# Shaping a minibinder against an Aquimarina PLAT domain-containing protein

The site on this PLAT domain-containing protein from Aquimarina posed a mixed chemical problem. Its strands and loops set greasy side chains beside small residues, amides and an aspartate. A binder had to cover the nonpolar patches without stranding polar groups away from water or a hydrogen-bond partner.

Target sequence: MKFKFTITLSLLLFIGCTKSDDSGIIIEPAGAAEYSITNQSDLDLEVVFTLNGQLNNQPDQSKIIKSKTSTIVFNDGAFGFNPFPSYTFNQIKFYETPKEENNLLLTISTVSDDDWTIIGREDFETGYGLTKFEFTITQESFE

Starting 65-residue minibinder: DPPPNELLLTKKQLEEIKKKSPGFEAYLNRQGIKIVFTDDPDYTFEDVVEDFYKVTGLDLYLVIR

A model of the two together, with the target as the first chain:
Amino acid sequence: MKFKFTITLSLLLFIGCTKSDDSGIIIEPAGAAEYSITNQSDLDLEVVFTLNGQLNNQPDQSKIIKSKTSTIVFNDGAFGFNPFPSYTFNQIKFYETPKEENNLLLTISTVSDDDWTIIGREDFETGYGLTKFEFTITQESFE
Amino acid sequence: DPPPNELLLTKKQLEEIKKKSPGFEAYLNRQGIKIVFTDDPDYTFEDVVEDFYKVTGLDLYLVIR
Repeated sequence: MKFKFTITLSLLLFIGCTKSDDSGIIIEPAGAAEYSITNQSDLDLEVVFTLNGQLNNQPDQSKIIKSKTSTIVFNDGAFGFNPFPSYTFNQIKFYETPKEENNLLLTISTVSDDDWTIIGREDFETGYGLTKFEFTITQESFE
Repeated sequence: DPPPNELLLTKKQLEEIKKKSPGFEAYLNRQGIKIVFTDDPDYTFEDVVEDFYKVTGLDLYLVIR
């Protein structure tokens, strides 16, 4: 009985050969990114964002960032490289709390990596490590 | 048909994968894949590899090298 499932497992490894359809796909250990937003404004904010490259459709994600605080809004992973802001985020919106359409302050439809500061970096024994990114929003950002 | 959106693991298996691929949970999260834990002693790492392939199309052994 036990040996029958060993053969099935070996066959699964062979079936993992999805031939020409997978040509050019590189599968490597994950890199990680931690994204923080620092709210230097006088407003309590709700940040709402969408992500690039999702396999499944998902609703918008959101976080509350109180005035003069910093919050980790997302942790990302990618295989074969360290993620970065324009890879991770499709769109970022900032609302004054409570989130309502009349409270929308800023929409970032083209995420620029230059607008984020690397505030930390950790190397791992294997893989691509962790990069910590910070975006700072100020009262002037809403102009 | 959409791919399954759940991946079944033991907590020990998840911790071992994370040692080799620290962004693993974050990758699953961005893809909308929910981790569901099992305590089934008959659920092996080979079962995880099979399920990961069904959910992602990726070979877990290549991901955690």

All structures and outcomes here came from a predictive model, and binding was never measured. At each step, a script made one or more swaps in the parent, the best binder so far. Swaps always refer to binder residues.

## 1. p.Tyr27Phe

This swap in helix 2 was predicted to impair binding. Binder Tyr27 had rested against target Phe79, but the variant could not be placed reliably. Only the hydroxyl was removed, suggesting that it mattered, although no hydrogen bond to the target explained why.

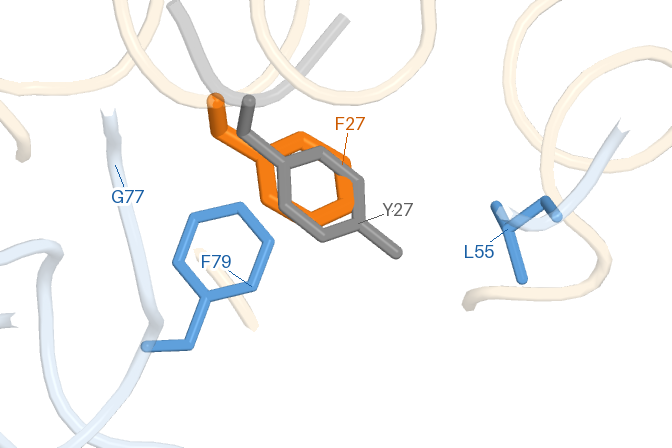
The p.Tyr27Phe swap, with the old side chain gray, the new one orange, and target Leu55, Gly77 and Phe79 blue. In every panel, a dashed line is a polar contact in that particular model; the text follows the consensus of the predictions, so the two can differ.

## 2. p.Gly23Ser, p.Ala26Leu and p.Val63Lys

Together these swaps gave a large predicted gain and were carried forward. In helix 2, Gly23 had only grazed the target, whereas serine lay against target Ala30 and Gly77 and hydrogen-bonded to the Gly31 backbone. Leucine at 26 extended alanine's contact with target Asp76 to Asn75 and Gly77. In helix 4, lysine gave up valine's contact with target Phe79. The binder shifted, and its Gln31 lost a backbone hydrogen bond to target Asn56. A closer fit along helix 2 plausibly outweighed these losses, but no swap could be credited alone.

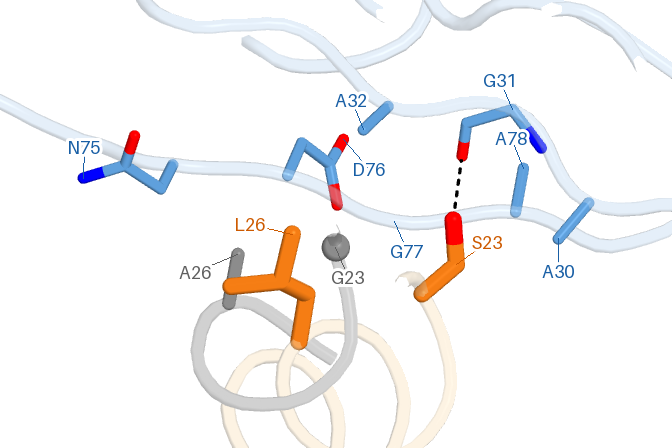
The p.Gly23Ser and p.Ala26Leu swaps beside target Ala30 to Ala32 and Asn75 to Ala78.

## 3. p.Phe45His

The calculation strongly disfavored this helix 3 swap. Phe45 had made no lasting target contact, yet histidine left the binding mode uncertain. A more polar ring may have weakened the binder's own hydrophobic packing.

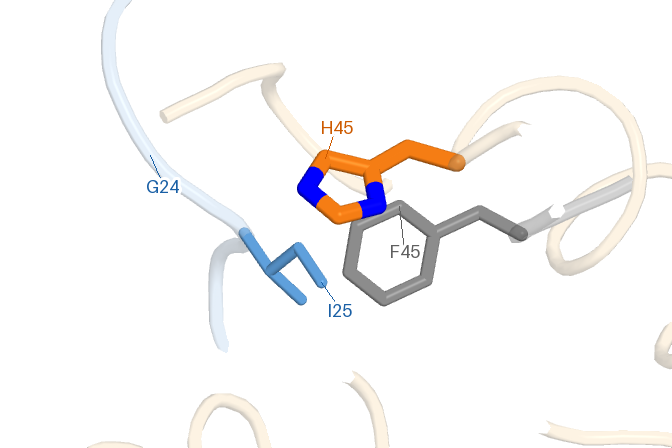
The p.Phe45His swap with target Gly24 and Ile25.

## 4. p.Leu58Tyr

This loop variant was predicted to bind worse. Leucine had touched target Phe79, while tyrosine found no stable partner. The binder moved, and its Ser23 lost contact with target Gly77. The longer, rigid side chain probably fitted this spot poorly.

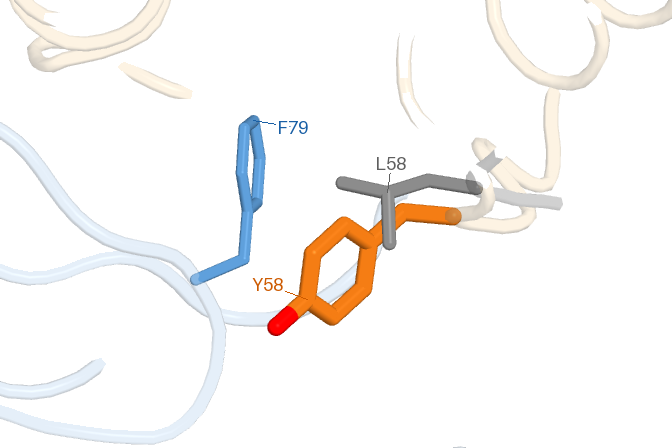
The p.Leu58Tyr swap with target Phe79.

## 5. p.Lys20Asn, p.Pro22Ile and p.Thr56Gln

The combination was inferior by the score. In helix 1, Asn20 turned lysine's glancing contacts into packing against target Ile27 and a backbone hydrogen bond to Thr126. Loop residue Ile22 kept proline's contact with target Phe124. However, Gln56 in helix 3 only brushed target Leu55, where threonine had sat firmly, and the binder shifted, separating its Ser23 from target Gly77. The new contacts apparently did not repay the losses, though no single swap could be blamed.

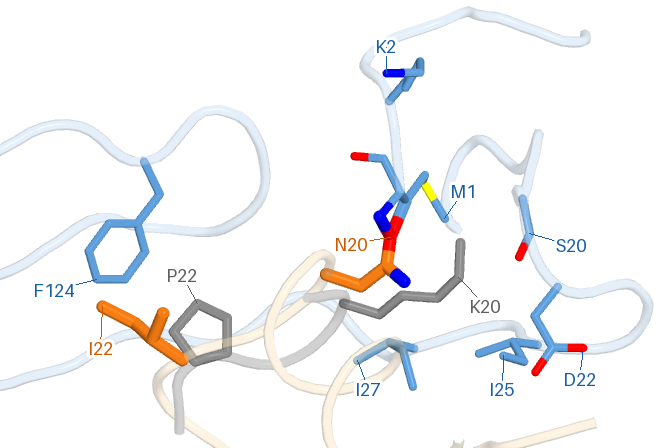
The p.Lys20Asn and p.Pro22Ile swaps with target residues including Ile25, Ile27 and Phe124.

## 6. p.Leu26His, p.Asn29Asp and p.Arg30Trp

These helix 2 swaps brought a large predicted loss. Leu26 had covered target Asn75 to Gly77, and Asn29 had skimmed target Phe74. Arg30 had contacted target Phe74, formed a salt bridge with Asp76, and made hydrogen bonds with Asn52 and Gln54. The variant had no dependable placement. Removing a positive charge and adding a negative one near target Asp76 was a plausible cause, but the swaps were not tested separately.

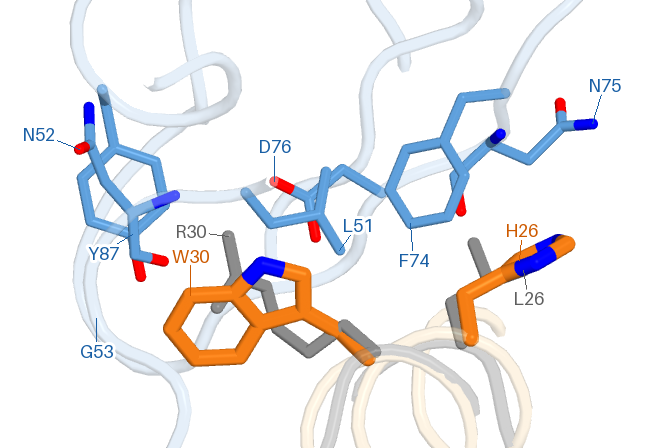
The p.Arg30Trp and p.Leu26His swaps, overlaid on the parent's pose, near target Asn52, Phe74 and Asp76.

## 7. p.Lys63Ile

Isoleucine was predicted to improve binding and joined the parent. Lysine had lacked a consistent partner, whereas isoleucine restored this helix 4 position's contact with target Phe79, whose ring suits a nonpolar neighbor. As the binder resettled, its Arg30 gained packing against target Tyr87 and a hydrogen bond to that residue's backbone. Binder Gln31 also formed a backbone-to-backbone hydrogen bond with target Asn56.

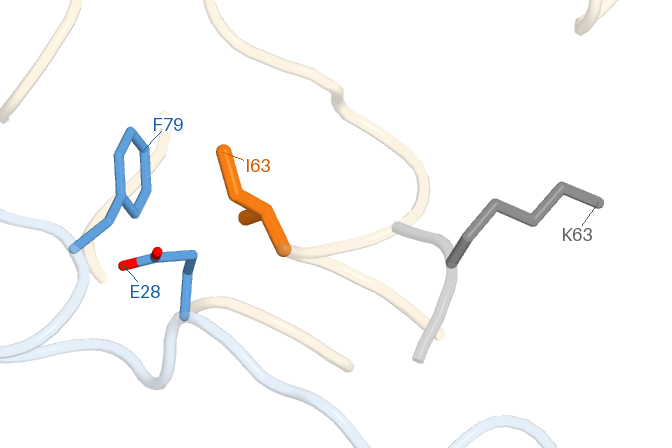
The p.Lys63Ile swap with target Glu28 and Phe79, the old binder overlaid on the new pose.

## 8. p.Tyr27Leu

This variant was predicted to bind far worse. With the tyrosine that met target Phe79 gone, the model found no convincing arrangement. Leucine is hydrophobic but lacks a flat ring and a hydroxyl, so greasiness alone seemed insufficient.

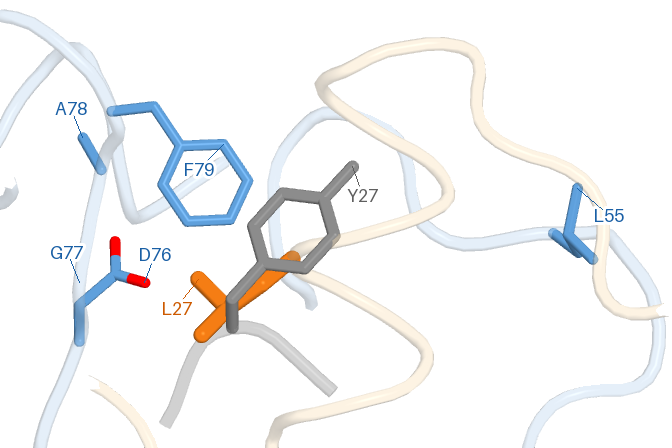
The p.Tyr27Leu swap with target Leu55 and Asp76 to Phe79.

## 9. p.Ser23Asp

Aspartate was far inferior by the score. Serine had nestled against target Ala30 and Gly77 while bonding to the Gly31 backbone, but the variant's position was unresolved. A carboxylate is larger and costly to strip of water, which probably made it unsuitable for such close quarters.

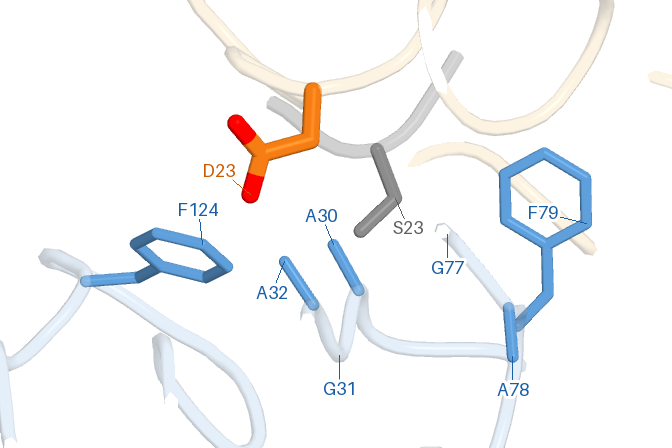
The p.Ser23Asp swap, overlaid on the parent's pose, near target Ala30, Gly31 and Gly77.

## 10. p.Leu62Ala

The calculation favored this helix 4 swap, and it was kept. Alanine surrendered leucine's contact with target Ile27 but retained the backbone-to-backbone hydrogen bond with target Glu28. The contacts did not explain the gain, although a smaller side chain may have eased that backbone pairing.

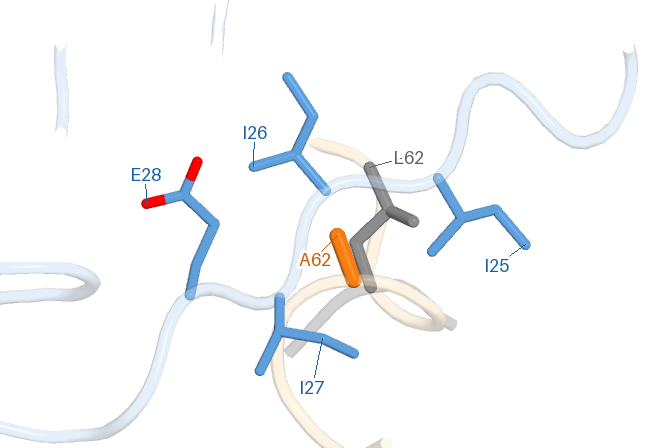
The p.Leu62Ala swap alongside target Ile25 to Glu28.

## 11. p.Tyr27Val

A large predicted loss followed this swap. Tyrosine's contact with target Phe79 gave way to a poorly defined complex. Valine is short and branches near the backbone, so it may have both fallen short of the target's ring and destabilized helix 2.

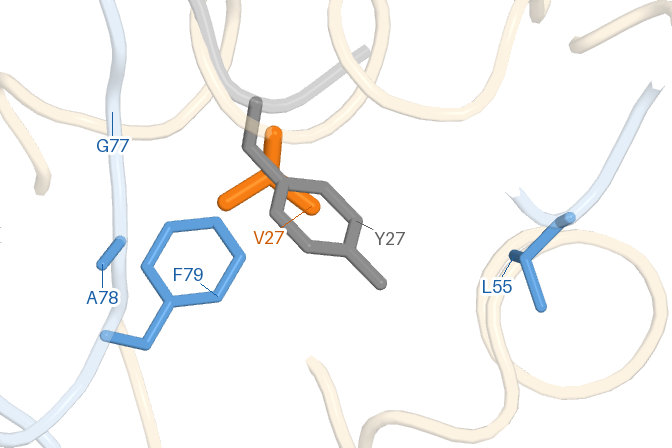
The p.Tyr27Val swap, overlaid on the parent's pose, near target Leu55 and Gly77 to Phe79.

## 12. p.Val48Leu

This helix 3 swap was disfavored by the calculation. Neither side chain engaged the target consistently, and binder Asn29 even gained a backbone hydrogen bond to target Gln58. The interface therefore offered no explanation for the loss.

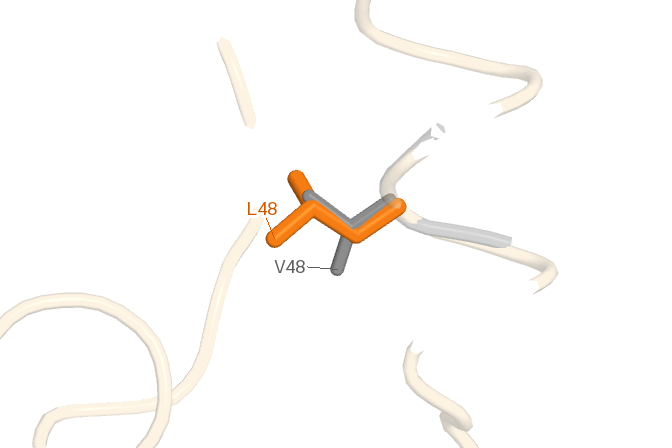
The p.Val48Leu swap, with no target residue near enough to draw.

## 13. p.Phe24Trp

Tryptophan was predicted to impair binding severely. Phe24, in helix 2, had made only marginal contact with target Phe79, and the variant could not be positioned with confidence. The double ring may have crowded either the interface or the binder's own core.

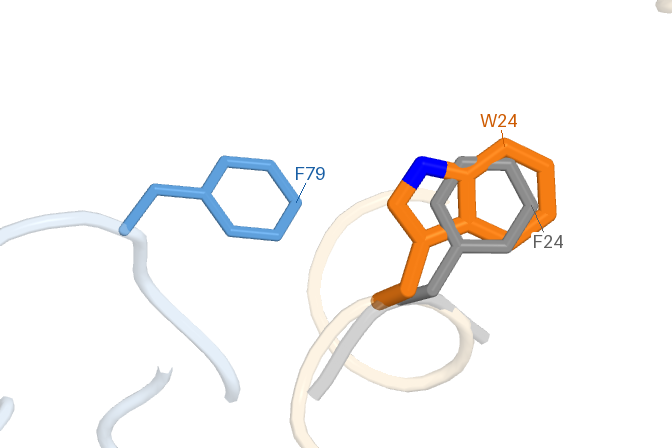
The p.Phe24Trp swap, overlaid on the parent's pose, with target Phe79.

## 14. p.Ser23Ala, p.Val48Leu and p.Tyr61Lys

Predicted binding was essentially unchanged, so the parent stayed. Ala23 kept serine's contacts with target Ala30 and Gly77 but lost the hydrogen bond to Gly31. Binder positions 48 and 61, the latter in helix 4, had no persistent target partners before or after. The hydrogen bond looked dispensable, although p.Val48Leu alone had been unfavorable, so opposing effects may have cancelled.

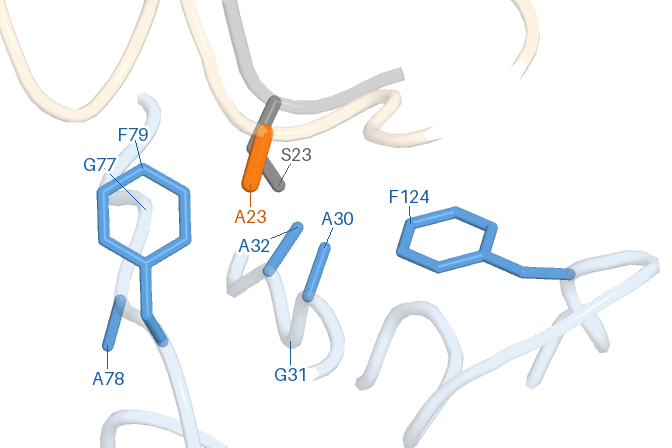
The p.Ser23Ala swap with target residues including Ala30, Gly31 and Gly77.

## 15. p.Ser23Phe

Phenylalanine was heavily disfavored by the calculation. Serine had fitted against target Ala30, Gly31 and Gly77, but no trustworthy complex emerged with the ring. There was probably too little room between helix 2 and the target's strands.

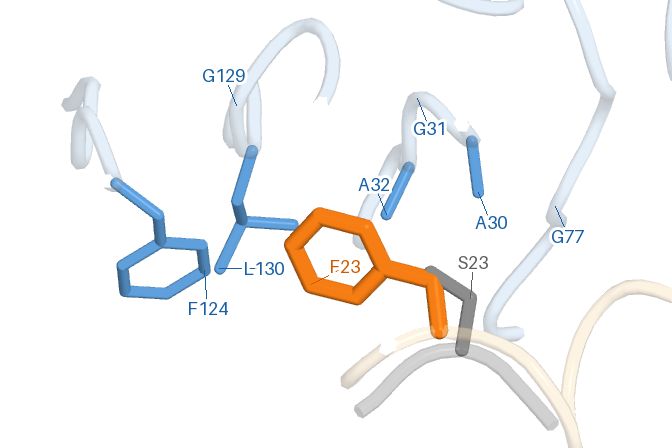
The p.Ser23Phe swap near target Ala30, Gly31, Gly77 and Phe124.

## 16. p.Ser23Asp

Tried again on the parent that now carried Ala62, this swap was still predicted to bind far worse. Serine's contacts with target Ala30, Gly31 and Gly77 again gave way to an uncertain placement, consistent with a local problem of size or charge.

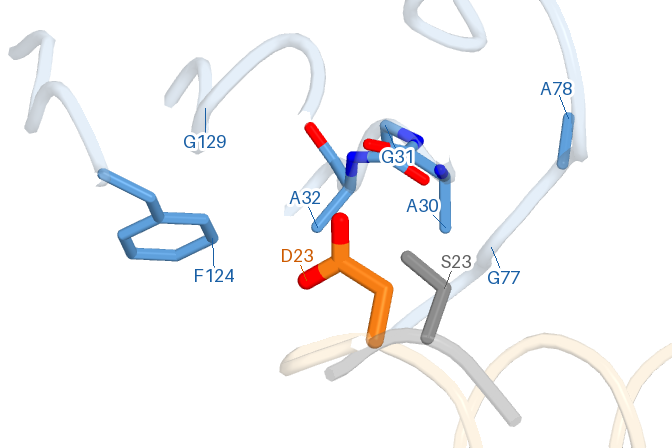
The p.Ser23Asp swap near target Ala30 to Ala32, Gly77 and Ala78.

## 17. p.Leu26Thr

Threonine was about level with the parent by the score and was not adopted. Like leucine, it lay across target Asn75, Asp76 and Gly77. Binder Tyr27, Thr56 and Ala62 gained contacts with target Gly77, Leu55 and Ile26, respectively, while binder Ser23 lost its contact with Gly77. This partly polar stretch apparently accepted either branched side chain.

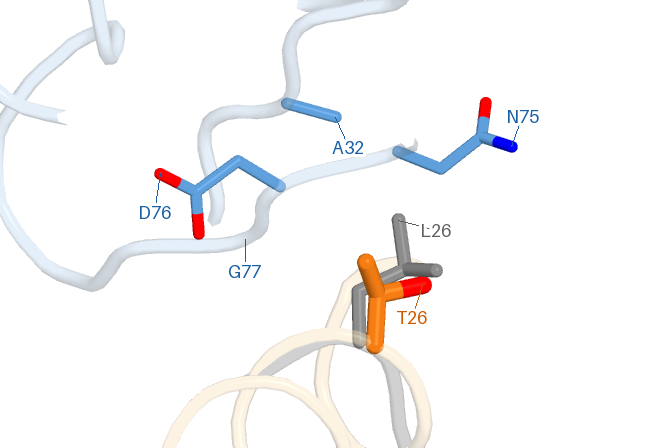
The p.Leu26Thr swap with target Ala32 and Asn75 to Gly77.

## 18. p.Ser23Leu

Leucine produced a large predicted loss. Where serine had sat closely against target Ala30, Gly31 and Gly77, the model could no longer settle on a fit. Acidic, aromatic and aliphatic replacements had now fared alike, pointing to size as their shared liability.

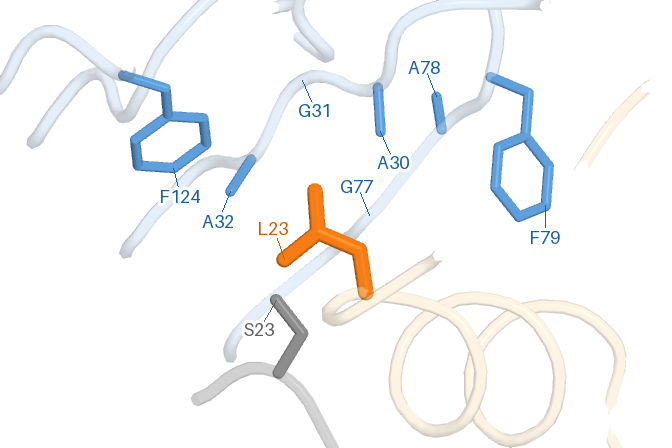
The p.Ser23Leu swap near target Ala30, Gly31, Gly77 and Phe79.

## 19. p.Lys11Glu

This charge reversal in helix 1 was superior by the score and was retained. Neither residue held a regular contact with the target, so the interface did not account for the gain. Altered helix stability or longer-range electrostatics remained possibilities.

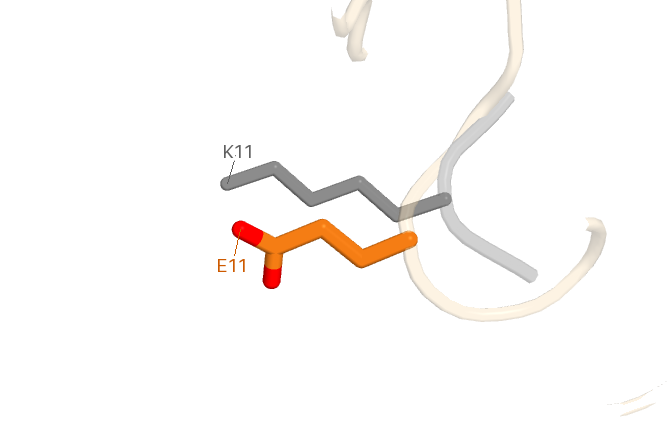
The p.Lys11Glu swap, with no target residue close enough to show.

## The resulting design

The best design came from step 19 and was predicted to bind far better than the start, with a confidently modelled interface. It carried p.Lys11Glu, p.Gly23Ser, p.Ala26Leu, p.Leu62Ala and p.Val63Ile, the last reached by way of lysine.

Final sequence: DPPPNELLLTEKQLEEIKKKSPSFELYLNRQGIKIVFTDDPDYTFEDVVEDFYKVTGLDLYAIIR

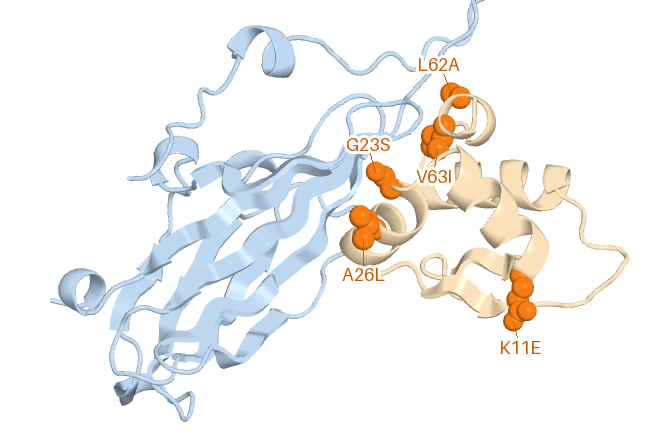
The final complex, with the target pale blue, the binder pale orange, and side chains that differ from the start as orange spheres.

## What this target wanted from a binder

The predictions favored an interface centered on helix 2. Binder position 23 needed a small side chain against target Ala30 and Gly77, with serine retained and alanine tolerated in combination. Position 26 accepted leucine or threonine, while position 27 preferred tyrosine against target Phe79 over every replacement tried. Binder Arg30 supplied the salt bridge to target Asp76, and binder Gln31 bonded to the target backbone at Gly53 and Leu55, though neither was varied alone.

Around that helix, the favored model covered nonpolar patches: binder Leu58 and Ile63 met target Phe79, while binder Pro22, Thr56 and Arg65 met target Phe124, Leu55 and Ile27, respectively. The binder's small Ala62 touched target Ile26 and paired with the Glu28 backbone. Away from the interface, glutamate was preferred to lysine at position 11.

The predictions argued against bulk or negative charge at binder position 23, tryptophan at 24, tyrosine at 58, and the combined replacement of Leu26, Asn29 and Arg30 that was tried. They also disfavored histidine at 45 and, on its own, leucine at 48, so even positions without target contacts called for care.